Mutating a minibinder against a bacterial glyoxalase

The target was a bacterial glyoxalase, with this sequence: MLSLRGVYEIGIRVKNLARSEAFYCDLLGLKRGLRAEQGKWLFLWVDGRAGMVVLQEDDGDWPTQHFAFAVEEEELARAADMLEEQGIAVRGPVYHRWMQAKSLYCSDPDGHELEFCAPLPVE

The starting minibinder had this sequence: MTKEELKKLAVEISEDFLKKEGIKAKVVKVEITEESEDGINFLLKIKATDSKTKKKYVFEAVYINRENGAKMYFFFSEEGKKGYKDFSVFLPKN

Predicted complex (target, then binder):
């Protein structure tokens, strides 16, 4: 049995690093970290140093991925408005009653399914 | 970790990798080429040369410091050849 402390990083494959950099940093607000030019990896921070997303440029064939960002409930309305202003289709809200949360979904430039998941108050 | 300690560690890891790959090259230069705004993450370039064959090798290393320890990502290639190998080393706190 292991005592796990959380998810350290998520690596996601992208077809074009610059395009995805604009999406995740300029649109979604992830903070730029270091770039490995040889591997074409860009390290991104989520919420200071609480989370890390690594964009990994690869022009081959790979399946789309799914992952979720944790957000506060009040941010969901802002996220929906912001994404729709940029012409990005938003699905939801979807209620996850079993975990007392709700989510919005969209696609990134490579078709990865993004989720913004907010906890709801416990009754 | 000081910058000098980081360079020394990067050299040790690079040379261990070369040995495990059967490559008889030694590091000839290590340099921190970029530092994050908060001063705790670093990009390094490491060059190695086999003095007999004159083949040249490059590592790019990304040192990412987190509250639970650090992780160092390496990207290894031979100059003039396509492709790279990536590997990483986890550096626990203390």

All structures and binding changes described here were computed, and none was measured at the bench.

We began with a candidate that changed the binder's E to Q at position 37 and V to L at position 62. It was predicted to bind more weakly than the starting design, which remained our reference, the best design so far. Position 37, in a loop, had no steady contact either way. On strand 3, L62 lay against the target's L34, A36 and F43 just as valine had, so the contacts did not explain the loss.

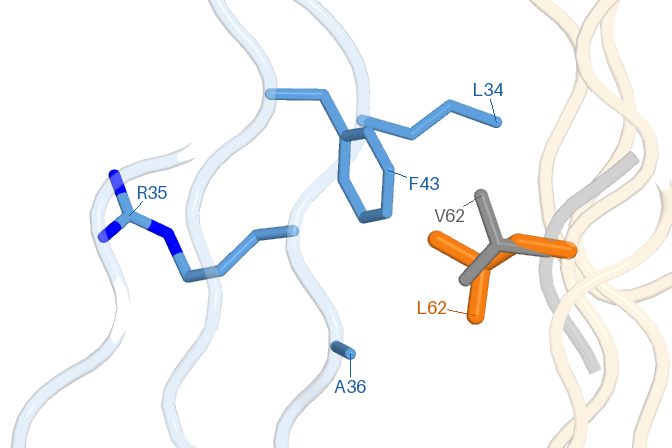
V to L at position 62 beside the target's L34, A36 and F43, with the old side chain gray, the new one orange and the target's residues blue. These views use one predicted model apiece and draw its polar contacts as dashes; the text follows the consensus of the predictions, so the two can differ.

Next came E to D at position 60, R to M at 66, A to D at 70 and Y to H at 84. The calculation disfavored this candidate and could not place it reliably on the target. In the reference, binder E60 had hydrogen-bonded to the target's backbone at E37 and Q38, and binder R66 to its backbone at Y8, R49 and A50. Aspartate has less reach, and methionine cannot donate such bonds, so either may have contributed.

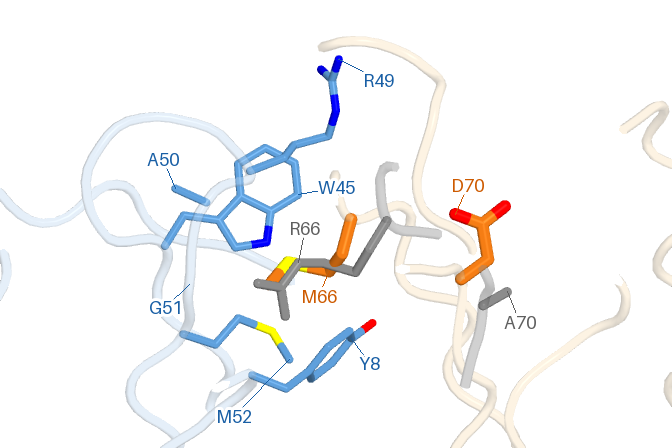
R to M at position 66 and A to D at 70, with the target's Y8, W45, R49 and A50.

Changing N to L at position 41, R to P at 66, G to E at 69 and F to Y at 75 gave a large predicted loss, with no dependable pose. Proline lacks arginine's hydrogen-bond donors and fits poorly within a strand. But binder N41 had also rested on the target's L34, and binder F75 on its A36, Q38, G39 and W41, so the blame could not be assigned.

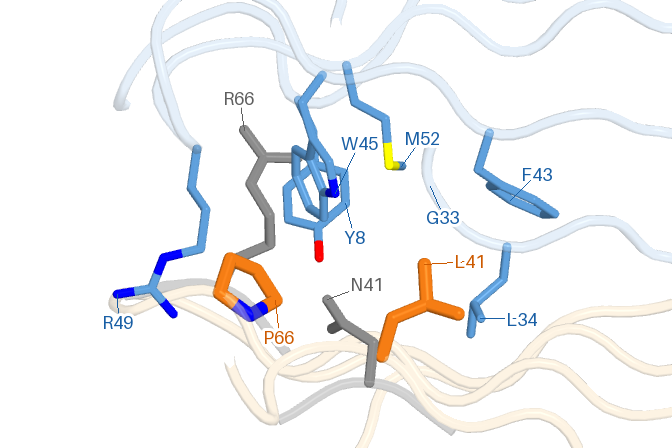
R to P at position 66 and N to L at 41, laid onto the reference pose near the target's Y8, L34, W45 and R49.

Another candidate carried E to Y at position 34, I to S at 40, I to V at 64 and R to W at 66. Predicted binding was much weaker, and the complex was uncertain. Binder I64 had sat against the target's F43, W45 and M52, a hydrophobic patch that valine might fill less well. Serine also removed the bulk that binder I40 had laid against the target's R49, and arginine was again gone from 66.

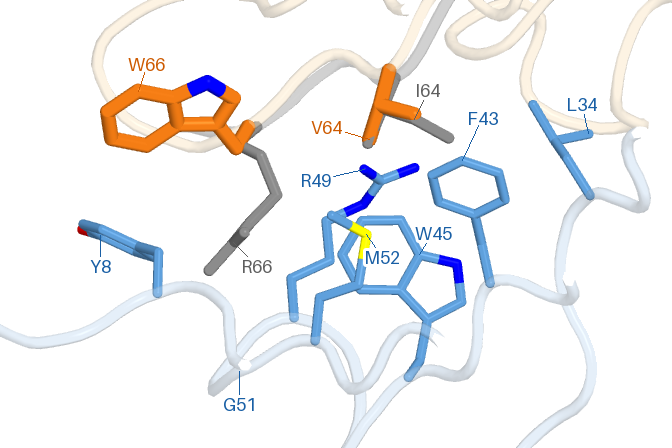
R to W at position 66 and I to V at 64, with the target's Y8, F43, W45 and M52.

With K to L at both positions 71 and 85, the design was expected to be a far weaker binder. No trustworthy pose emerged. Binder K85 had made no steady contact, whereas K71, on strand 4, had leaned on the target's Y8 and formed a salt bridge with its E9. Leucine cannot pair with a carboxylate, making 71 the likelier cause.

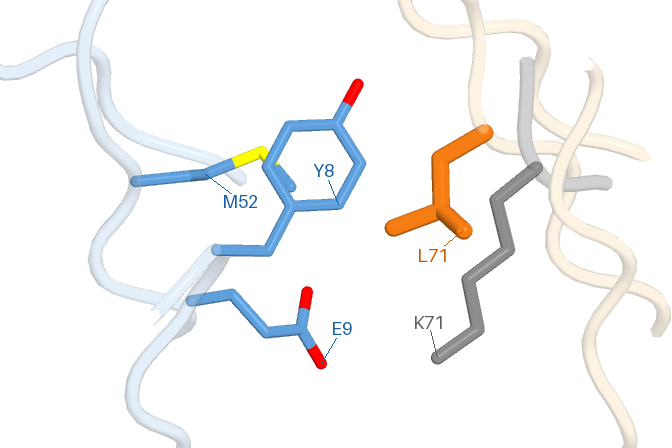
K to L at position 71, with the target's Y8, E9 and M52.

We then saw F to E at position 42, N to Y at 68, S to K at 77 and Y to I at 84. This was a predicted gain, and the candidate became the reference. Binder position 42 only grazed the target's L34, before and after. At 68 and 77, hydrogen bonds to the target's R5 and Q38 gave way to packing against those same residues, while position 84 shifted from the target's G39 to Q38. Binder E60 added a bond to the G39 backbone, and binder F75 stopped packing against Q38. A closer fit around that target loop may have helped, though no single mutation could be credited.

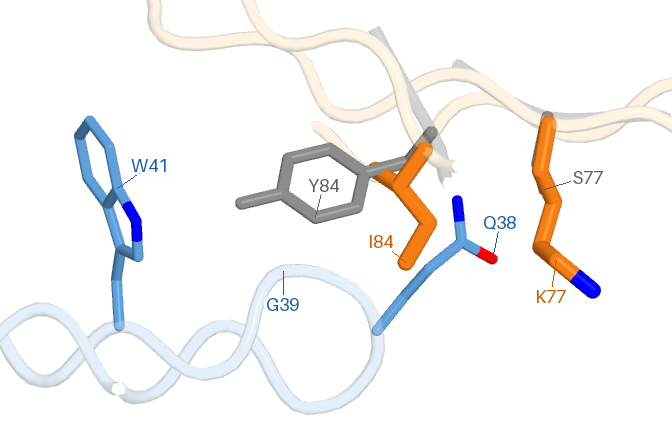
Y to I at position 84 and S to K at 77, with the target's Q38, G39 and W41.

On that background, E to N at position 35, E to L at 60, R to Q at 66 and I to F at 84 were strongly disfavored by the calculation. The binder's placement was unresolved. Leucine could not reproduce E60's bonds to the target's backbone from E37 to G39. Glutamine at 66 could still donate hydrogen bonds, but was shorter than arginine and uncharged.

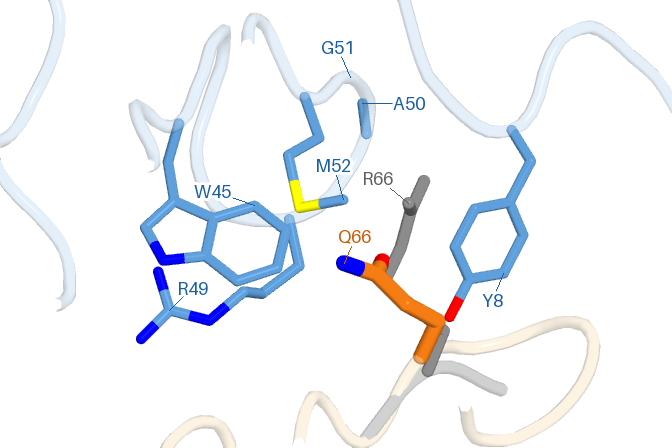
R to Q at position 66, laid onto the reference pose near the target's Y8, W45, R49 and A50.

The pairing of E to L at position 37 and E to D at 60 was predicted to bind far more weakly, again without a reliable pose. Binder E37 had only brushed the target's K31, while E60 was closely engaged. Since aspartate keeps the charge, the result suggested that reach mattered at 60, although position 37 may have shared in the loss.

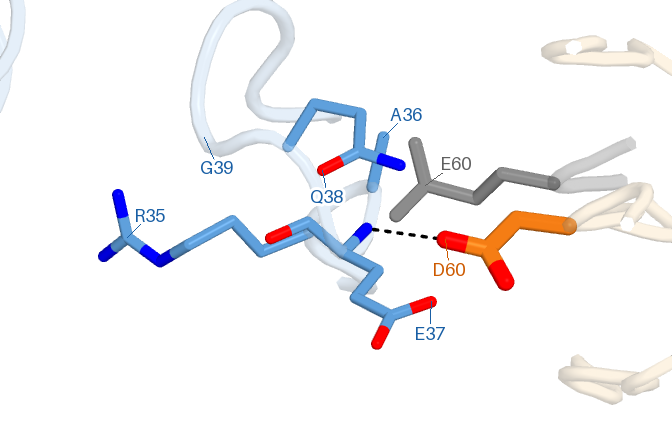
E to D at position 60, with the target's A36, E37, Q38 and G39.

K to E at position 71 with Y to E at 73 brought a large predicted loss and no settled complex. Both binder residues had engaged the target's E9, the lysine by a salt bridge and the tyrosine by a hydrogen bond. The tyrosine had also packed against the target's W41 and F43. The mutations removed that ring and put acids where they would probably repel E9.

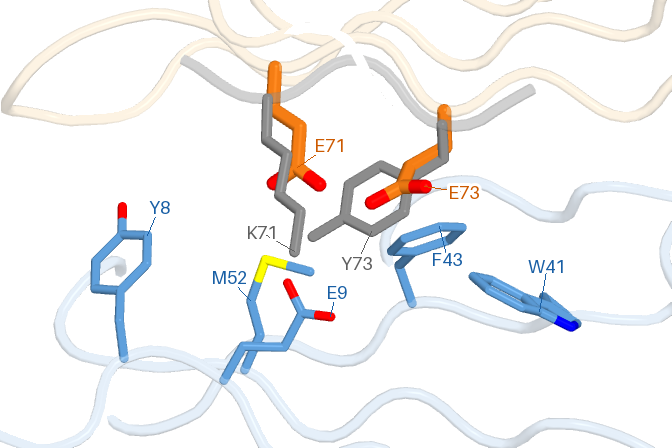
Y to E at position 73 and K to E at 71, with the target's Y8, E9, W41 and F43.

The following candidate had N to R at position 41, V to E at 58, I to L at 64 and A to F at 70. It was expected to be a much weaker binder, and its pose was doubtful. Binder positions 58 and 70 had been marginal contacts. Arginine at 41 may have put positive charge too near the target's R49, and leucine at 64 may have fitted the hydrophobic patch differently.

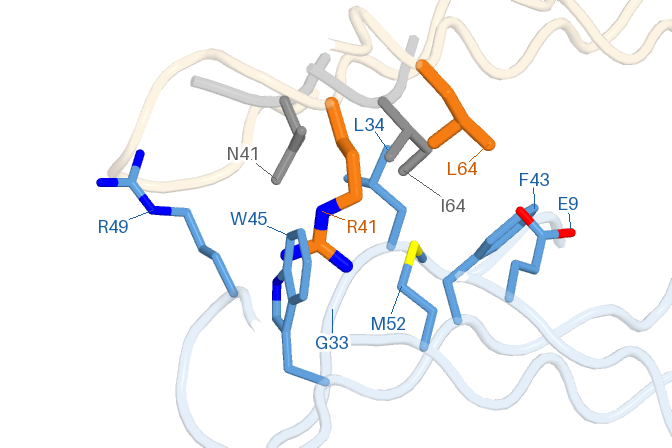
N to R at position 41 and I to L at 64, with the target's L34, F43, W45, R49 and M52.

With E to N at position 15 and N to D at 41, the design was predicted to bind far more tightly, and it became the reference. Position 15, in the binder's first helix, had no steady target contact in either form. Binder D41 kept the packing against the target's L34 and added a salt bridge to its R49, while binder R66 regained a bond to the A50 backbone. The new charge pair was the likely explanation, and leucine and arginine at 41 could not have formed it.

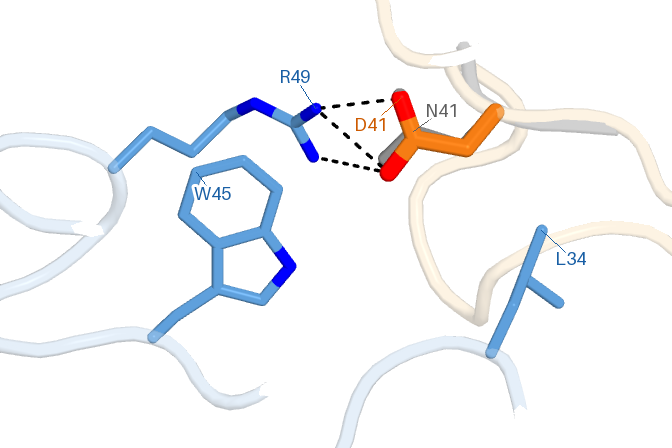
N to D at position 41, with the target's L34, W45 and R49.

Predicted binding was much weaker after E to W at position 34 and Y to L at 73, and the model found no convincing arrangement. Binder E34 had rested on the target's L34, where tryptophan may have been too bulky. Leucine kept position 73 hydrophobic, but lacked both the hydroxyl that had bonded to the target's E9 and the ring that had met its W41 and F43.

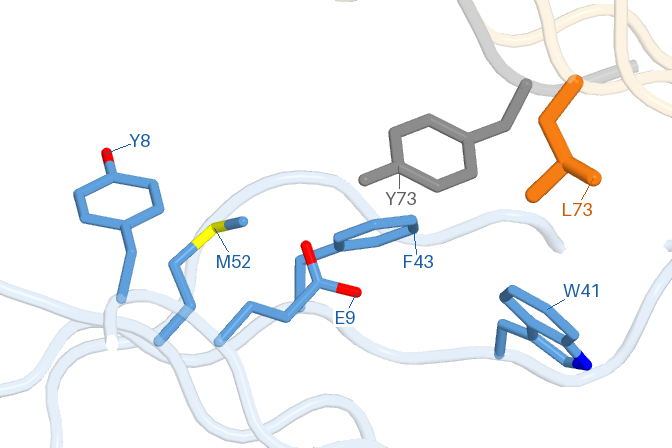
Y to L at position 73, with the target's E9, W41 and F43.

E to P at position 37 and D to T at 38 were heavily disfavored by the calculation. In the reference, these binder loop residues had formed salt bridges, E37 with the target's K31 and D38 with its R49. Neither replacement held a steady contact. The lost charge pairs plausibly explained the result, though proline may also have reshaped the loop.

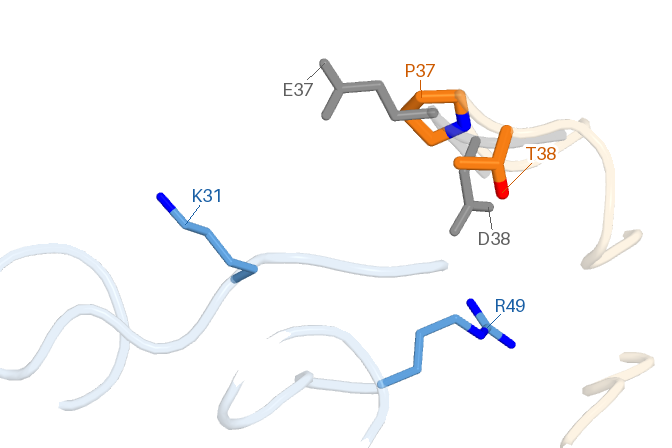
D to T at position 38 and E to P at 37, with the target's K31 and R49.

A further candidate combined I to M at position 40, L to V at 43, Y to W at 73 and F to I at 75. The predicted loss was large, and the binding mode unclear. Tryptophan kept position 73 aromatic, but was larger and lacked the hydroxyl that had reached the target's E9. Isoleucine removed the flat ring that binder F75 had laid against the target's A36, G39 and W41.

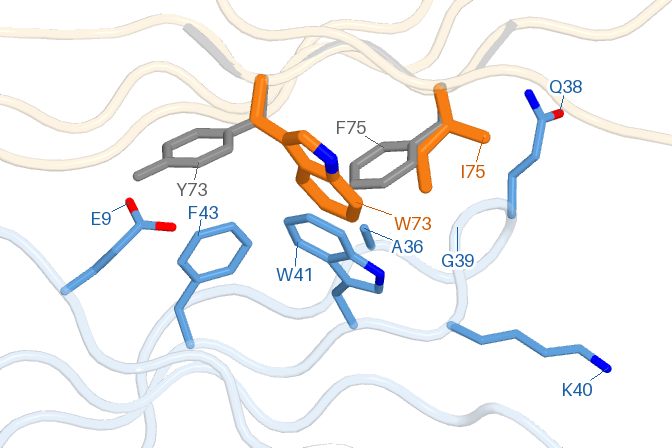
Y to W at position 73 and F to I at 75, laid onto the reference pose near the target's E9, A36, G39 and W41.

With L to V at position 43 and R to M at 66, the design was expected to be a weaker binder. Binder V43 now packed against the target's L34. Binder M66 kept the packing on the target's Y8 and W45 and extended it to G51 and M52, but lost arginine's bonds to the backbone of Y8, R49 and A50. Extra packing apparently did not compensate for those bonds.

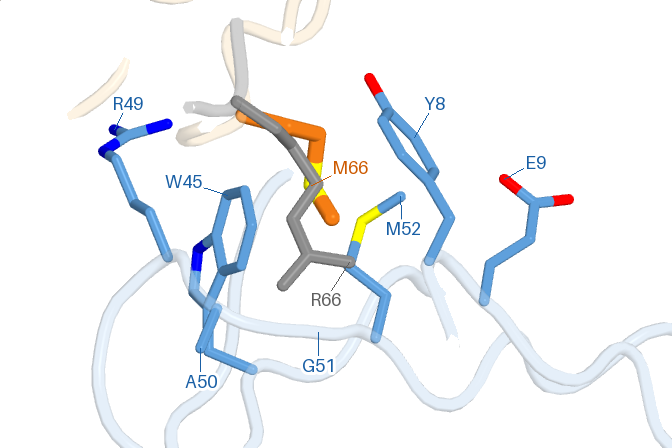
R to M at position 66, with the target's Y8, W45, R49, A50, G51 and M52.

I to Q at position 84 and D to W at 86 left predicted binding about the same, so the reference stood. Binder Q84 traded packing on the target's Q38 for a hydrogen bond to its backbone. Binder W86 lay against the target's W41, which aspartate had only skimmed, while binder G69 lost a backbone bond to the target's Y8. These changes may have offset one another, or simply mattered little.

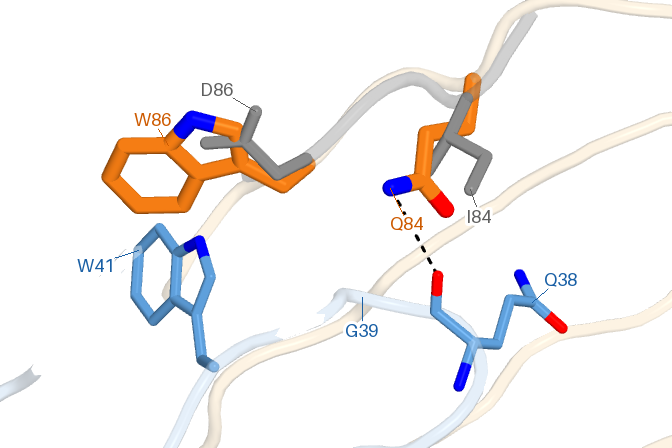
I to Q at position 84 and D to W at 86, with the target's Q38, G39 and W41.

E to S at position 37, E to A at 60, R to Y at 66 and Y to L at 68 gave much weaker predicted binding. Binder S37 lost the salt bridge to the target's K31, and binder A60 retained only packing on Q38. Binder Y66 packed against the target's Y8, W45 and M52 without arginine's backbone bonds, and binder L68 scarcely reached R5. Losing polar contacts across the interface probably drove the result.

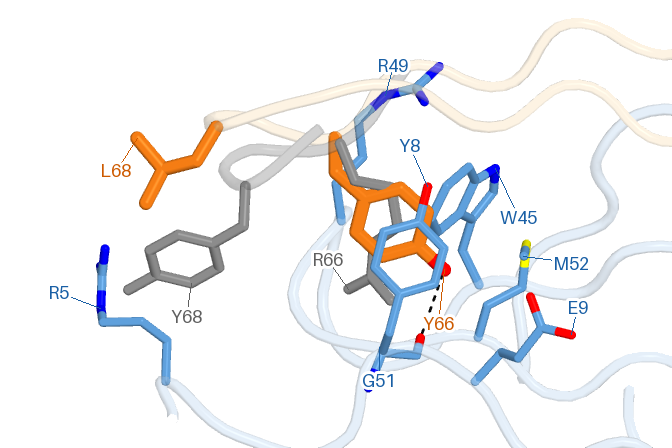
R to Y at position 66 and Y to L at 68, with the target's R5, Y8, W45, R49 and M52.

The best design therefore carried E to N at position 15, N to D at 41, F to E at 42, N to Y at 68, S to K at 77 and Y to I at 84. It had a confidently modelled interface and was predicted to bind far more tightly than the start.

Its sequence was: MTKEELKKLAVEISNDFLKKEGIKAKVVKVEITEESEDGIDELLKIKATDSKTKKKYVFEAVYINREYGAKMYFFFKEEGKKGIKDFSVFLPKN

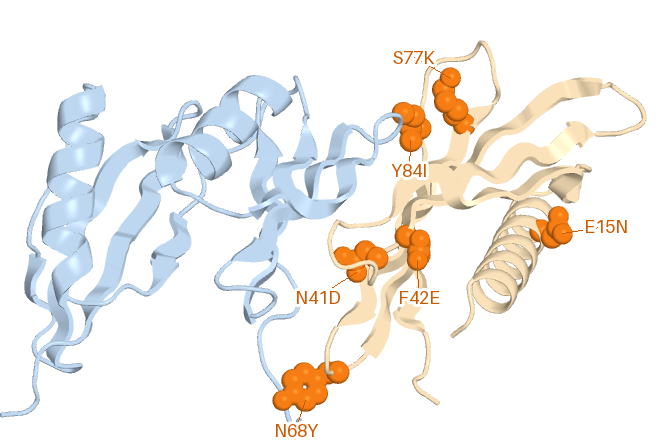
The whole final complex, with the target pale blue, the binder pale orange and the side chains that differ from the start as orange spheres.

So what did this target want? The predictions favored a hydrophobic center, with binder V62 and I64 over the target's L34, F43, W45 and M52, and binder Y73 and F75 against its W41. Around that center they favored precise polar partners: binder E60 reaching the target's backbone from E37 to G39, R66 bonding to its backbone at Y8, R49 and A50, and K71 and Y73 engaging its E9. They also favored an acidic binder loop, with E37 facing the target's K31, and D38 and D41 facing its R49. Binder Y68, K77 and I84 supplied packing at the edges, where 84 and 86 appeared to tolerate change.

Most mutations came in groups, so the evidence for any one position was indirect. Still, the predictions argued against removing the loop's acids, placing acids beside the target's E9, shortening E60, replacing Y73, or trading the hydrogen bonds of R66 for hydrophobic bulk.